The starting design is an antibody Fv that sits against a MIP18 family-like domain-containing protein from Thermococci, holding it through the loops of its heavy variable domain (VH), with the light domain (VL) off to the side.

Target: MKVYMPDREWPEHYRAVLEELAKITDPITGGDILDSGVVAGLEVTEDTLKVWLNFESHAEYNITGESAIAYSKIIGDIMERFALVKFENVYVYDLKNNPVGVFENRGRYRAEDLEGD

Starting design: VH: QVQLVQSGAEVKKPGASVKVSCKASGYMLLWDFYNWMRQAPGQGLEWMGWILTYNGTTTYADKFQGRVTFTLDTSISTAYMELSRLRSDDTAVYYCARFKYIYGTYVLDKWGQGTLVTVSS VL: DVVMTQSPLSLPVTLGQPASISCRSSQSLVDKNGLNNLHWYLQKPGQSPQLLIYLASRRFWGVPDRFSGSGSGTDFTLKISRVEAEDVGVYYCMQNLGYPLTFGQGTKLEIK

Folding the sequences together gives this model.
Amino acid sequence: MKVYMPDREWPEHYRAVLEELAKITDPITGGDILDSGVVAGLEVTEDTLKVWLNFESHAEYNITGESAIAYSKIIGDIMERFALVKFENVYVYDLKNNPVGVFENRGRYRAEDLEGD
Amino acid sequence: QVQLVQSGAEVKKPGASVKVSCKASGYMLLWDFYNWMRQAPGQGLEWMGWILTYNGTTTYADKFQGRVTFTLDTSISTAYMELSRLRSDDTAVYYCARFKYIYGTYVLDKWGQGTLVTVSS
Amino acid sequence: DVVMTQSPLSLPVTLGQPASISCRSSQSLVDKNGLNNLHWYLQKPGQSPQLLIYLASRRFWGVPDRFSGSGSGTDFTLKISRVEAEDVGVYYCMQNLGYPLTFGQGTKLEIK
């Protein structure tokens, strides 16, 4: 995990991802997910994006009903923005490295595309 | 392909409790919402609330607060709804359904087959 | 609570003819991103509900193009351009902008 910091110098392929992440709104604050502190870090390779989220970014250490929906929207927005658009694989983790969002293009797997069977 | 399979029909007396199960046929995702709805005979759909698989956080519709409890057993990919102090107007088909994130919103894309609960003396 | 009002509640239709169902909400369903959080479900006889239309106008995967949705704010319409026998059932609108999630009363579509 490369830790996100506003003043960090980033390689070009990381900057491109961060520009797209900055377009995602945090429903709790109304600002973007970089400014709100929800994005803790990322890793970018040719075909894979990994994003780590800080679920404690809103001063509460317990997920509530409102924050659960907000974090779910953020996870979903990351998946829709990057999966198969720029990356073959997209993973979202909490700070304990538990996967909370997974998309892998293995020729047939896309949850939204496969749910109609 | 995910299927939600619910427990069988139940007949209960007023004042009893009922616990309905909802098993996901693959595995239960770490970050998913299991919603519960009910439908009384000849009536429309009514949302009861949801539970988040990540940590068991719940939201209950106010009408059911204090009588309904949602739980999970993630080891067997199963969500549960327990409704207590049953009365005859709790007779309904109870459905579980999961959220699917799509285009900035959540929809109920997969529903269980329903569980008929009949409350009669 | 957001009240969802459907009309008509009963809709007998001749095969091959169009059908139209109205849904009105007690408050605007437009979110901060300008999306209408209004969705349509069909419950066929003896079955669980299935999603037809989401965000007022988007067809869900596998839904025939004879189904279309329109409207914004508080007034929404589901249309079936040519009713088929398999379209029989109860149609529900549902909102998920506010809690509790609420459904309309349902519109029972029947073949004359």
């Amino acid at each position: 995990m490369k830790v996100y910091m506003p003043d960090r110098e980033w390689p070009e392929h990381y900057r491109a991802v961060l520009e797209e992440l900055a377009k995602i709104t945090d429903p709790i604050t109304g600002g973007d997910i970089l400014d709100s502190g929800v994005v803790a870090g990322l890793e970018v390779t040719e075909d894979t994006l990994k994003v780590w989220l800080n679920f404690e970014s809103h001063a509460e250490y317990n997920i509530t009903g409102e924050s659960a929906i907000a974090y779910s929207k953020i996870i979903g927005d990351i998946m829709e923005r990057f999966a198969l658009v720029k990356f073959e694989n997209v993973y979202v983790y909490d700070l304990k490295n538990n996967p909370v969002g997974v998309f892998e293009n293995r020729g047939r797997y896309r949850a939204e595309d496969l749910e109609g069977d | 392909q995910v299927q939600l399979v619910q427990s069988g029909a139940e007949v209960k007396k007023p004042g009893a409790s009922v616990k309905v199960s909802c098993k996901a046929s693959g595995y239960m995702l770490l970050w998913d919402f299991y919603n519960w709805m009910r439908q009384a005979p000849g009536q429309g759909l009514e949302w009861m609330g949801w539970i988040l698989t990540y940590n068991g956080t719940t939201t209950y519709a106010d009408k059911f607060q204090g009588r309904v409890t949602f739980t999970l057993d993630t080891s067997i990919s199963t969500a549960y709804m327990e409704l207590s102090r049953l009365r005859s107007d709790d007779t309904a088909v109870y459905y579980c359904a999961r959220f699917k994130y799509i285009y900035g919103t959540y929809v109920l894309d997969k529903w269980g087959q329903g569980t008929l609960v009949t409350v009669s003396s | 609570d957001v009240v969802m009002t459907q009309s008509p509640l009963s809709l007998p239709v001749t095969l091959g003819q169009p059908a139209s169902i109205s849904c009105r909400s007690s408050q605007s369903l437009v979110d901060k991103n300008g999306l209408n959080n209004l969705h349509w479900y069909l419950q066929k006889p003896g079955q669980s509900p299935q999603l037809l239309i989401y965000l007022a106008s988007r067809r869900f995967w596998g839904v025939p193009d004879r189904f279309s949705g329109s409207g914004s704010g508080t007034d929404f319409t589901l249309k079936i351009s040519r009713v088929e026998a398999e379209d029989v059932g109860v149609y529900y609108c549902m909102q998920n902008l506010g809690y509790p999630l609420t459904f309309g009363q349902g519109t029972k579509l029947e073949i004359k």

Numbering runs sequentially along each chain, and residues without a VH or VL label belong to the target. VH Trp31 and VH Tyr54 share a hydrophobic patch around target Phe55 and Val100, while VH Phe33, VH Tyr101 and VH Tyr106 line the target's helical stretch from Ala68 to Glu80. Every structure and outcome here is a computed view of the interface, with nothing measured in a laboratory. Each candidate is built from, and compared with, the best design so far, called the reference.

What happens when VH p.Trp50Leu, p.Tyr101Leu and p.Asp109Asn come together? VH Trp50 rests on target Gly65 and Ile69, VH Tyr101 lies along the helix and hydrogen-bonds to Asp77, and VH Asp109 has no lasting contact.

Prediction: Binding is expected to be greatly impaired, and no reliable bound arrangement emerges. Losing broad aromatic surfaces is a plausible cause, but the substitutions cannot be judged separately.

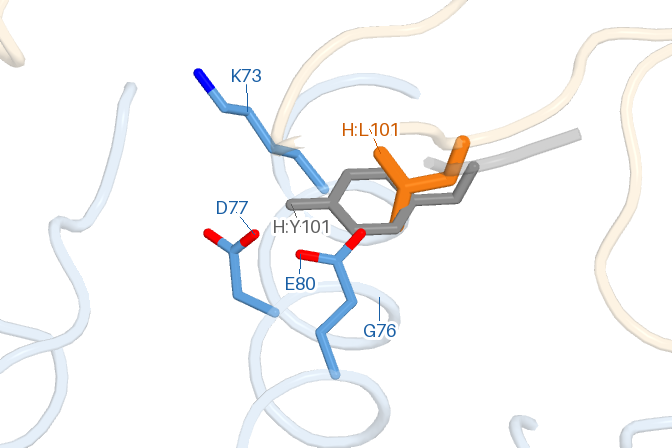
VH p.Tyr101Leu beside target Lys73, Gly76, Asp77 and Glu80, with the old side chain gray, the new one orange and target residues blue. Throughout, dashed lines are the polar contacts of just the one model drawn; a bond that most other predictions lack is treated as absent in the text.

What does VH p.Tyr103Pro do? The tyrosine hydrogen-bonds to target Glu80 through its own backbone.

Prediction: This substitution is predicted to impair binding severely, leaving the Fv's placement uncertain. Proline lacks an amide hydrogen and restricts the backbone, so it probably removes that bond or distorts the loop.

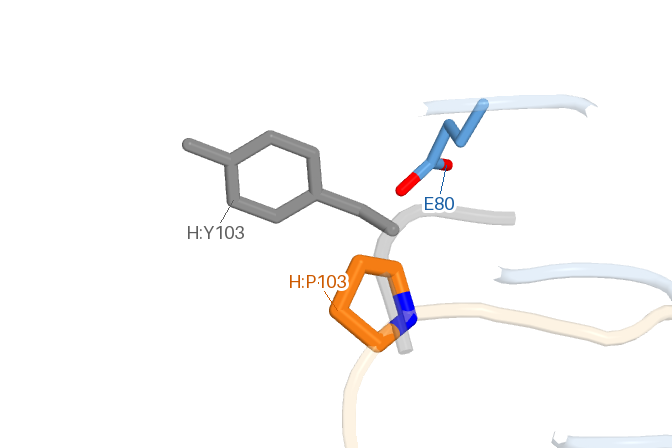
VH p.Tyr103Pro with target Glu80.

And if the same tyrosine, with its backbone bond to Glu80, undergoes VH p.Tyr103Arg?

Prediction: Arginine is predicted to improve binding, and this candidate becomes the reference. The backbone bond survives, VH Leu30 reaches Val100, and VH Tyr106 shifts a hydrogen bond from the backbone of Ser72 to that of Ile69. A flexible, polar side chain may suit these acidic surroundings, though its direct contact is unchanged.

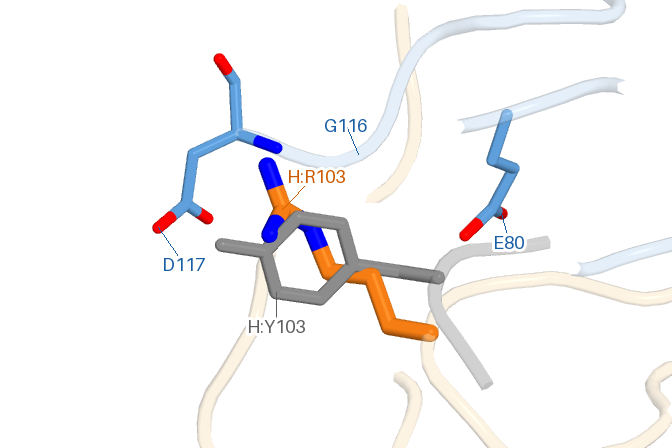
VH p.Tyr103Arg with target Glu80, Gly116 and Asp117.

How does removing a hydroxyl with VH p.Tyr54Phe play out? The tyrosine nestles against target Phe55, Ile63 and Val100 and hydrogen-bonds to Asp94.

Prediction: Modelled binding is sharply impaired, with no dependable pose. Since phenylalanine keeps the ring, the hydroxyl's bond to Asp94 is probably what secures this loop.

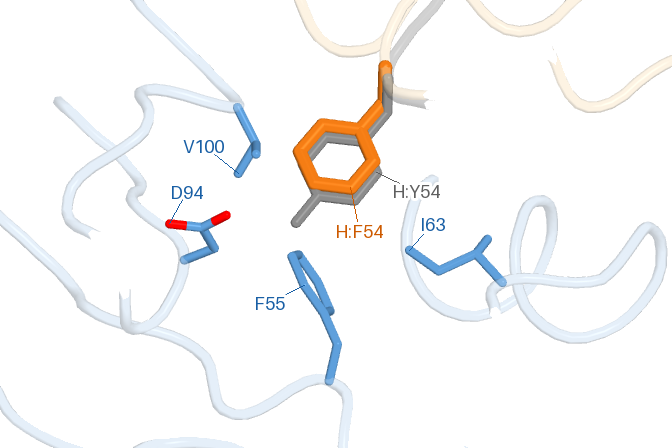
VH p.Tyr54Phe among target Phe55, Ile63, Asp94 and Val100.

What follows from VH p.Tyr106Leu? This tyrosine presses on target Ile69 and Ser72, hydrogen-bonding to Ser72 and to the backbone of Ile69 and Lys73.

Prediction: The candidate is predicted to improve binding greatly and takes over as the reference, carrying VH Arg103 with it. The leucine and VL Tyr99 both settle against Ile69, while VH Thr57 leaves Thr64 and VH Tyr101 loses its bond to Asp77. A smaller nonpolar side chain may fit around Ile69 well enough to outweigh the lost hydrogen bonds.

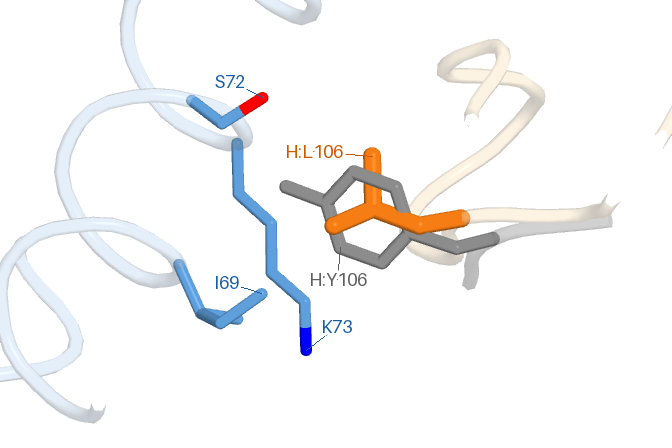
VH p.Tyr106Leu beside target Ile69, Ser72 and Lys73.

What about combining VH p.Leu29Thr, VH p.Ile102Lys and VL p.Phe60Ala? VH Ile102 grazes target Glu80, and the other two have no persistent contact.

Prediction: Predicted binding is essentially unchanged, so the reference stays. VH Lys102 forms a salt bridge with Glu115, and VH Lys100 bonds to the backbone of Glu112, but VL Tyr99 leaves Ile69. Polar contacts near the target's chain end may gain little over contact with water.

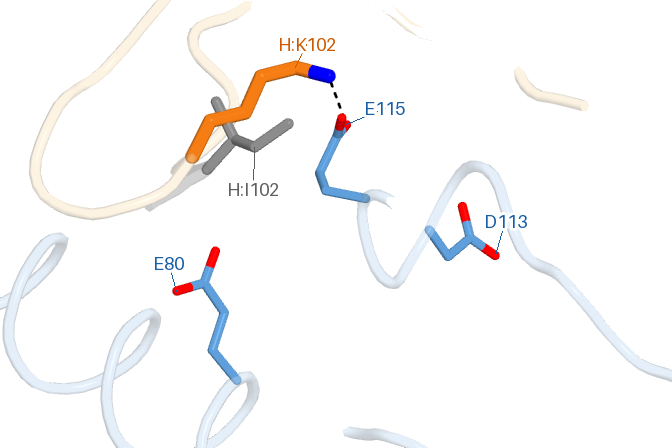
VH p.Ile102Lys with target Glu80, Asp113 and Glu115.

How does VH p.Phe33Ile fare? The phenylalanine covers target Ala68, Ile69 and Ser72.

Prediction: Binding is expected to stay about level, and the substitution is not kept. Isoleucine still meets Ala68 and Ile69 but no longer Ser72, which now hydrogen-bonds to VH Trp31. Nonpolar cover here appears to matter more than an aromatic ring.

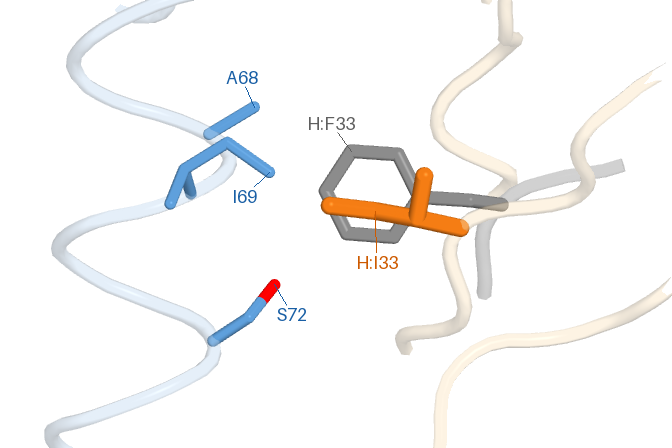
VH p.Phe33Ile against target Ala68, Ile69 and Ser72.

What comes of VL p.Phe60Tyr, where the phenylalanine has no regular partner on the target?

Prediction: No real change in binding is predicted, and the reference holds. The tyrosine only brushes Asp117, the target's last residue, probably too lightly to matter.

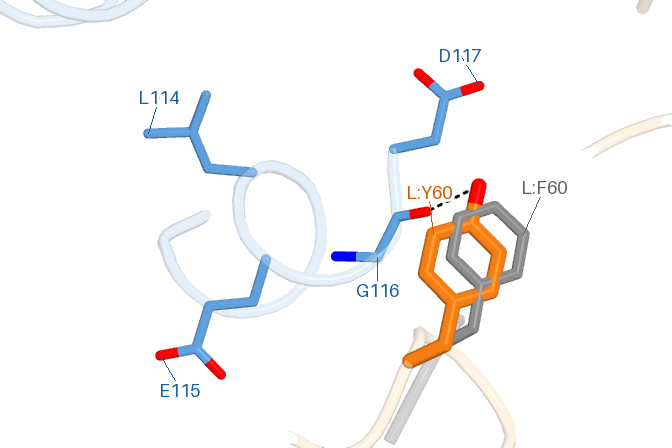
VL p.Phe60Tyr near target Leu114, Glu115, Gly116 and Asp117.

Where do VH p.Trp31Met, VH p.Phe33Tyr and VL p.Lys32Ile lead together? VH Trp31 lies among target Phe55, Ala68, Tyr71, Ser72, Ile75 and Val100 and bonds to the Ala68 backbone. VH Phe33 covers the adjoining helix surface, and VL Lys32 skims Pro27.

Prediction: The set is predicted to impair binding heavily, and the complex cannot be placed with confidence. Methionine may fill the hydrophobic patch poorly, and the added hydroxyl may be unwelcome, but this candidate cannot apportion the blame.

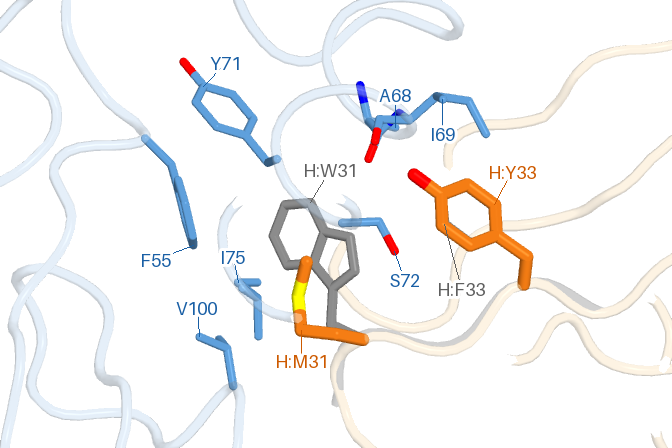
VH p.Trp31Met and p.Phe33Tyr, laid onto the reference's pose, with target Phe55, Ala68, Ile69, Tyr71, Ser72, Ile75 and Val100.

What if VH p.Gly104Lys adds a side chain where glycine makes only glancing contact with target Lys73?

Prediction: It is predicted to impair binding. The lysine lands near target Arg81, so repulsion between positive charges is a likely reason. The loop may also miss glycine's flexibility.

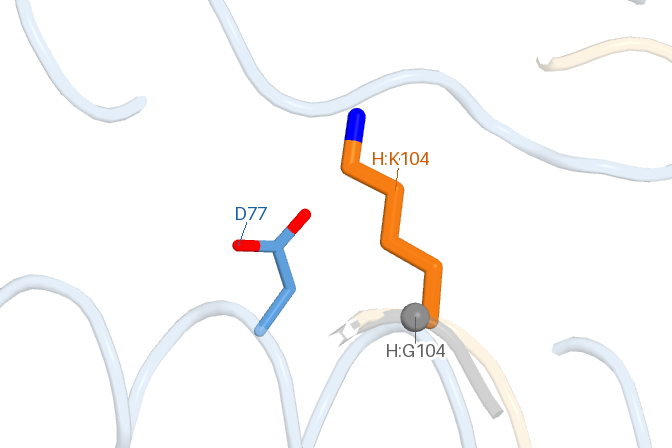
VH p.Gly104Lys with target Asp77.

How do VH p.Tyr54Leu, p.Tyr101Ser and p.Leu106Val act as a group? VH Tyr54 meets target Phe55 and Val100 and bonds to Asp94. VH Tyr101 spans Lys73, Gly76, Asp77 and Glu80, and VH Leu106 touches Ile69.

Prediction: Computed binding is strongly impaired, and no trustworthy pose remains. All three side chains shrink. Losing the VH Tyr54 hydroxyl could be enough, as phenylalanine there suggests, so the cost of the other two is unknown.

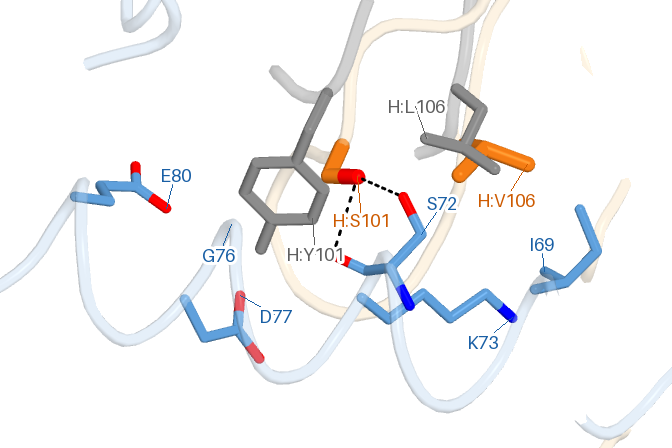
VH p.Tyr101Ser and p.Leu106Val along target Ile69, Ser72, Lys73, Gly76, Asp77 and Glu80.

What does VH p.Phe33Tyr do alone, at the ring that covers target Ala68, Ile69 and Ser72?

Prediction: It is predicted to impair binding greatly. Yet the tyrosine hydrogen-bonds to Ser72 and to the backbone of Ala68 and Ile69, so the contacts alone do not explain the loss. Given that isoleucine is tolerated, burying a hydroxyl here may cost more in crowding and lost hydration than those bonds repay.

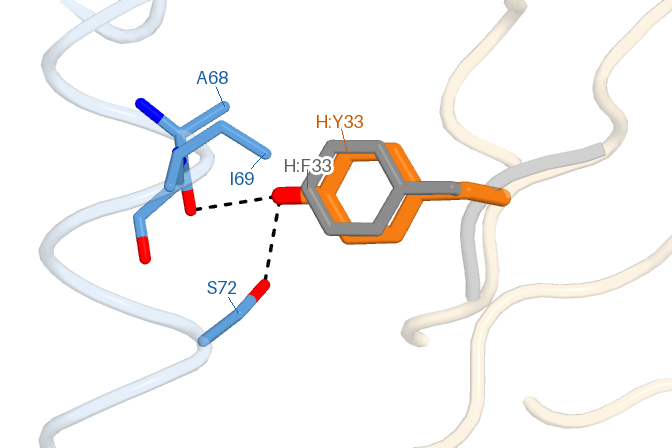
VH p.Phe33Tyr against target Ala68, Ile69 and Ser72.

What is the effect of VL p.Trp61Val? The tryptophan just reaches target Leu114.

Prediction: Modelled binding stays much the same, as does the choice of reference. Valine makes no lasting contact, which suggests that the touch on Leu114 contributes little.

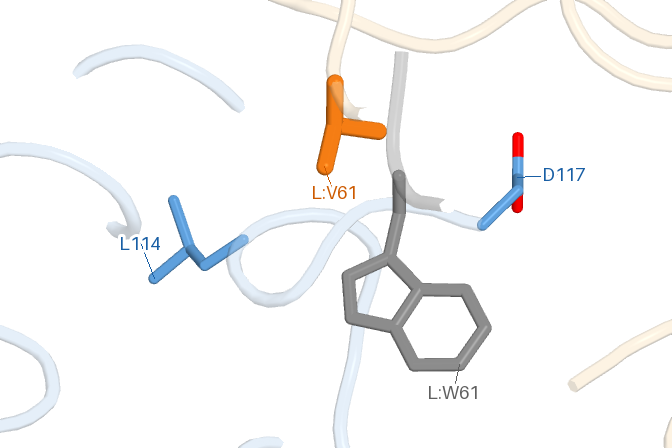
VL p.Trp61Val near target Leu114 and Asp117.

And VH p.Phe99Tyr with VL p.Arg58Lys and VL p.Phe60Ala? VH Phe99 leans on target Ile69, VL Arg58 grazes Glu115, and VL Phe60 has no steady partner.

Prediction: Binding is predicted to hold steady, and none is carried forward. VH Tyr99 only skims Ile69, VL Tyr99 loses its packing there, VL Lys58 has no stable contact, and VL Ala60 brushes Gly116. The weakened contacts seem secondary, although opposing effects could cancel.

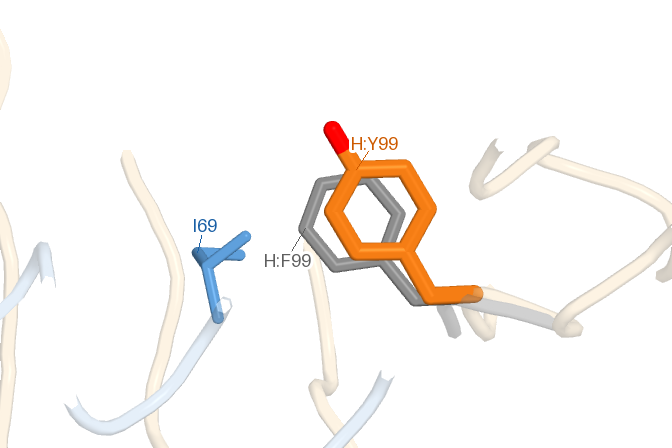
VH p.Phe99Tyr with target Ile69.

What happens with VH p.Thr53Arg, where the threonine makes no sustained contact?

Prediction: The candidate is about even with the reference in predicted binding and is set aside. Arginine finds no partner either, and probably points into solvent, despite small packing shifts elsewhere.

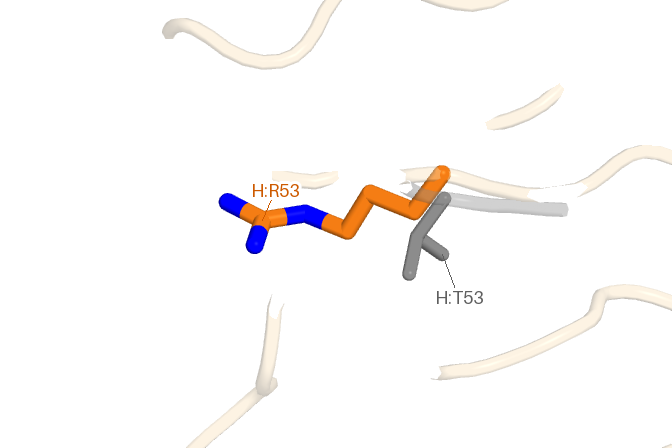
VH p.Thr53Arg, with no target residue close enough to be drawn.

How does the patch around target Phe55, Tyr71, Ile75 and Val100 respond to VH p.Trp31Phe? The tryptophan occupies it and also bonds to the Ala68 backbone.

Prediction: Expected binding hardly moves, and the reference keeps tryptophan. Phenylalanine gives up Ala68 but retains the other packing partners, so aromatic bulk seems to count for more than that hydrogen bond.

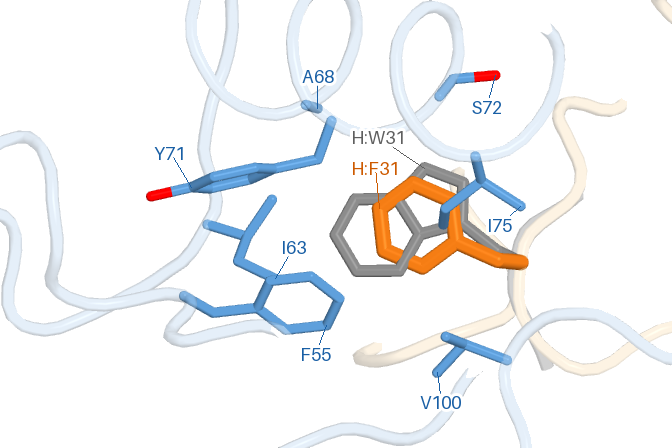
VH p.Trp31Phe among target Phe55, Ile63, Ala68, Tyr71, Ser72, Ile75 and Val100.

What results from VH p.Met28Thr, p.Thr59Gln and p.Arg103His? VH Met28 has no stable contact, and VH Thr59 brushes target Gly65. In the current reference, VH Arg103 has a salt bridge to Glu115 besides its backbone bond to Glu80.

Prediction: Together they are predicted to improve binding, making this the new reference. VH His103 keeps the backbone bond without the salt bridge, VH Thr28 remains uninvolved, and VH Gln59 still only grazes Gly65. These contacts do not account for the gain, and no single substitution can claim it.

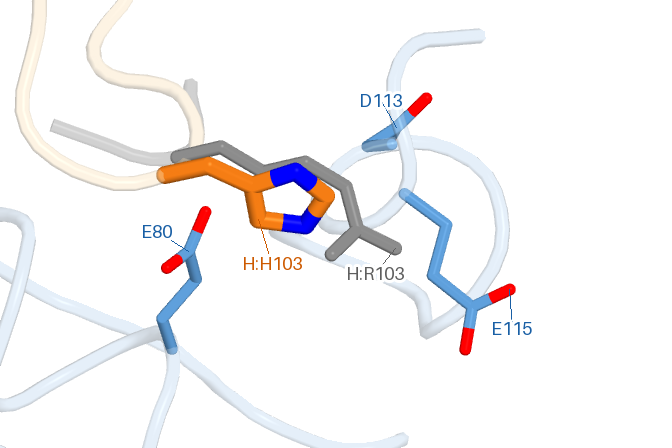
VH p.Arg103His with target Glu80, Asp113 and Glu115.

That candidate is the best of the series, with a confidently modelled interface and predicted binding far better than the start's. It differs from the start by VH p.Met28Thr, p.Thr59Gln, p.Tyr103His and p.Tyr106Leu.

Final design: VH: QVQLVQSGAEVKKPGASVKVSCKASGYTLLWDFYNWMRQAPGQGLEWMGWILTYNGTTQYADKFQGRVTFTLDTSISTAYMELSRLRSDDTAVYYCARFKYIHGTLVLDKWGQGTLVTVSS VL: DVVMTQSPLSLPVTLGQPASISCRSSQSLVDKNGLNNLHWYLQKPGQSPQLLIYLASRRFWGVPDRFSGSGSGTDFTLKISRVEAEDVGVYYCMQNLGYPLTFGQGTKLEIK

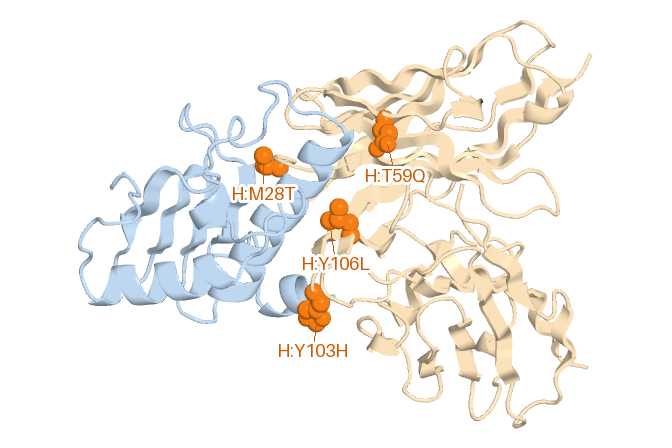
The whole final complex, with the target pale blue, the binder pale orange and side chains that differ from the start as orange spheres.

So what does this target want from a binder? On the patch around target Phe55 and Val100, the predictions favor an aromatic residue at VH 31, either tryptophan or phenylalanine, and a tyrosine at VH 54 whose hydroxyl can reach Asp94. Around target Ile69 they favor nonpolar side chains: phenylalanine or isoleucine at VH 33, and leucine at VH 106. VH Trp50 and VH Tyr101 also cover the helical face and seem worth keeping, though they are changed only in combinations. At VH 103, the favored designs carry arginine or histidine, with a backbone free to bond to Glu80.

The predictions argue against proline at VH 103, tyrosine at VH 33 or VH 106, removing the hydroxyl at VH 54, and lysine at VH 104 near target Arg81. Changes at VL 58, 60 and 61, by the target's acidic tail, make little computed difference. A hydrogen bond appears to be worth having only where the side chain that carries it also fits.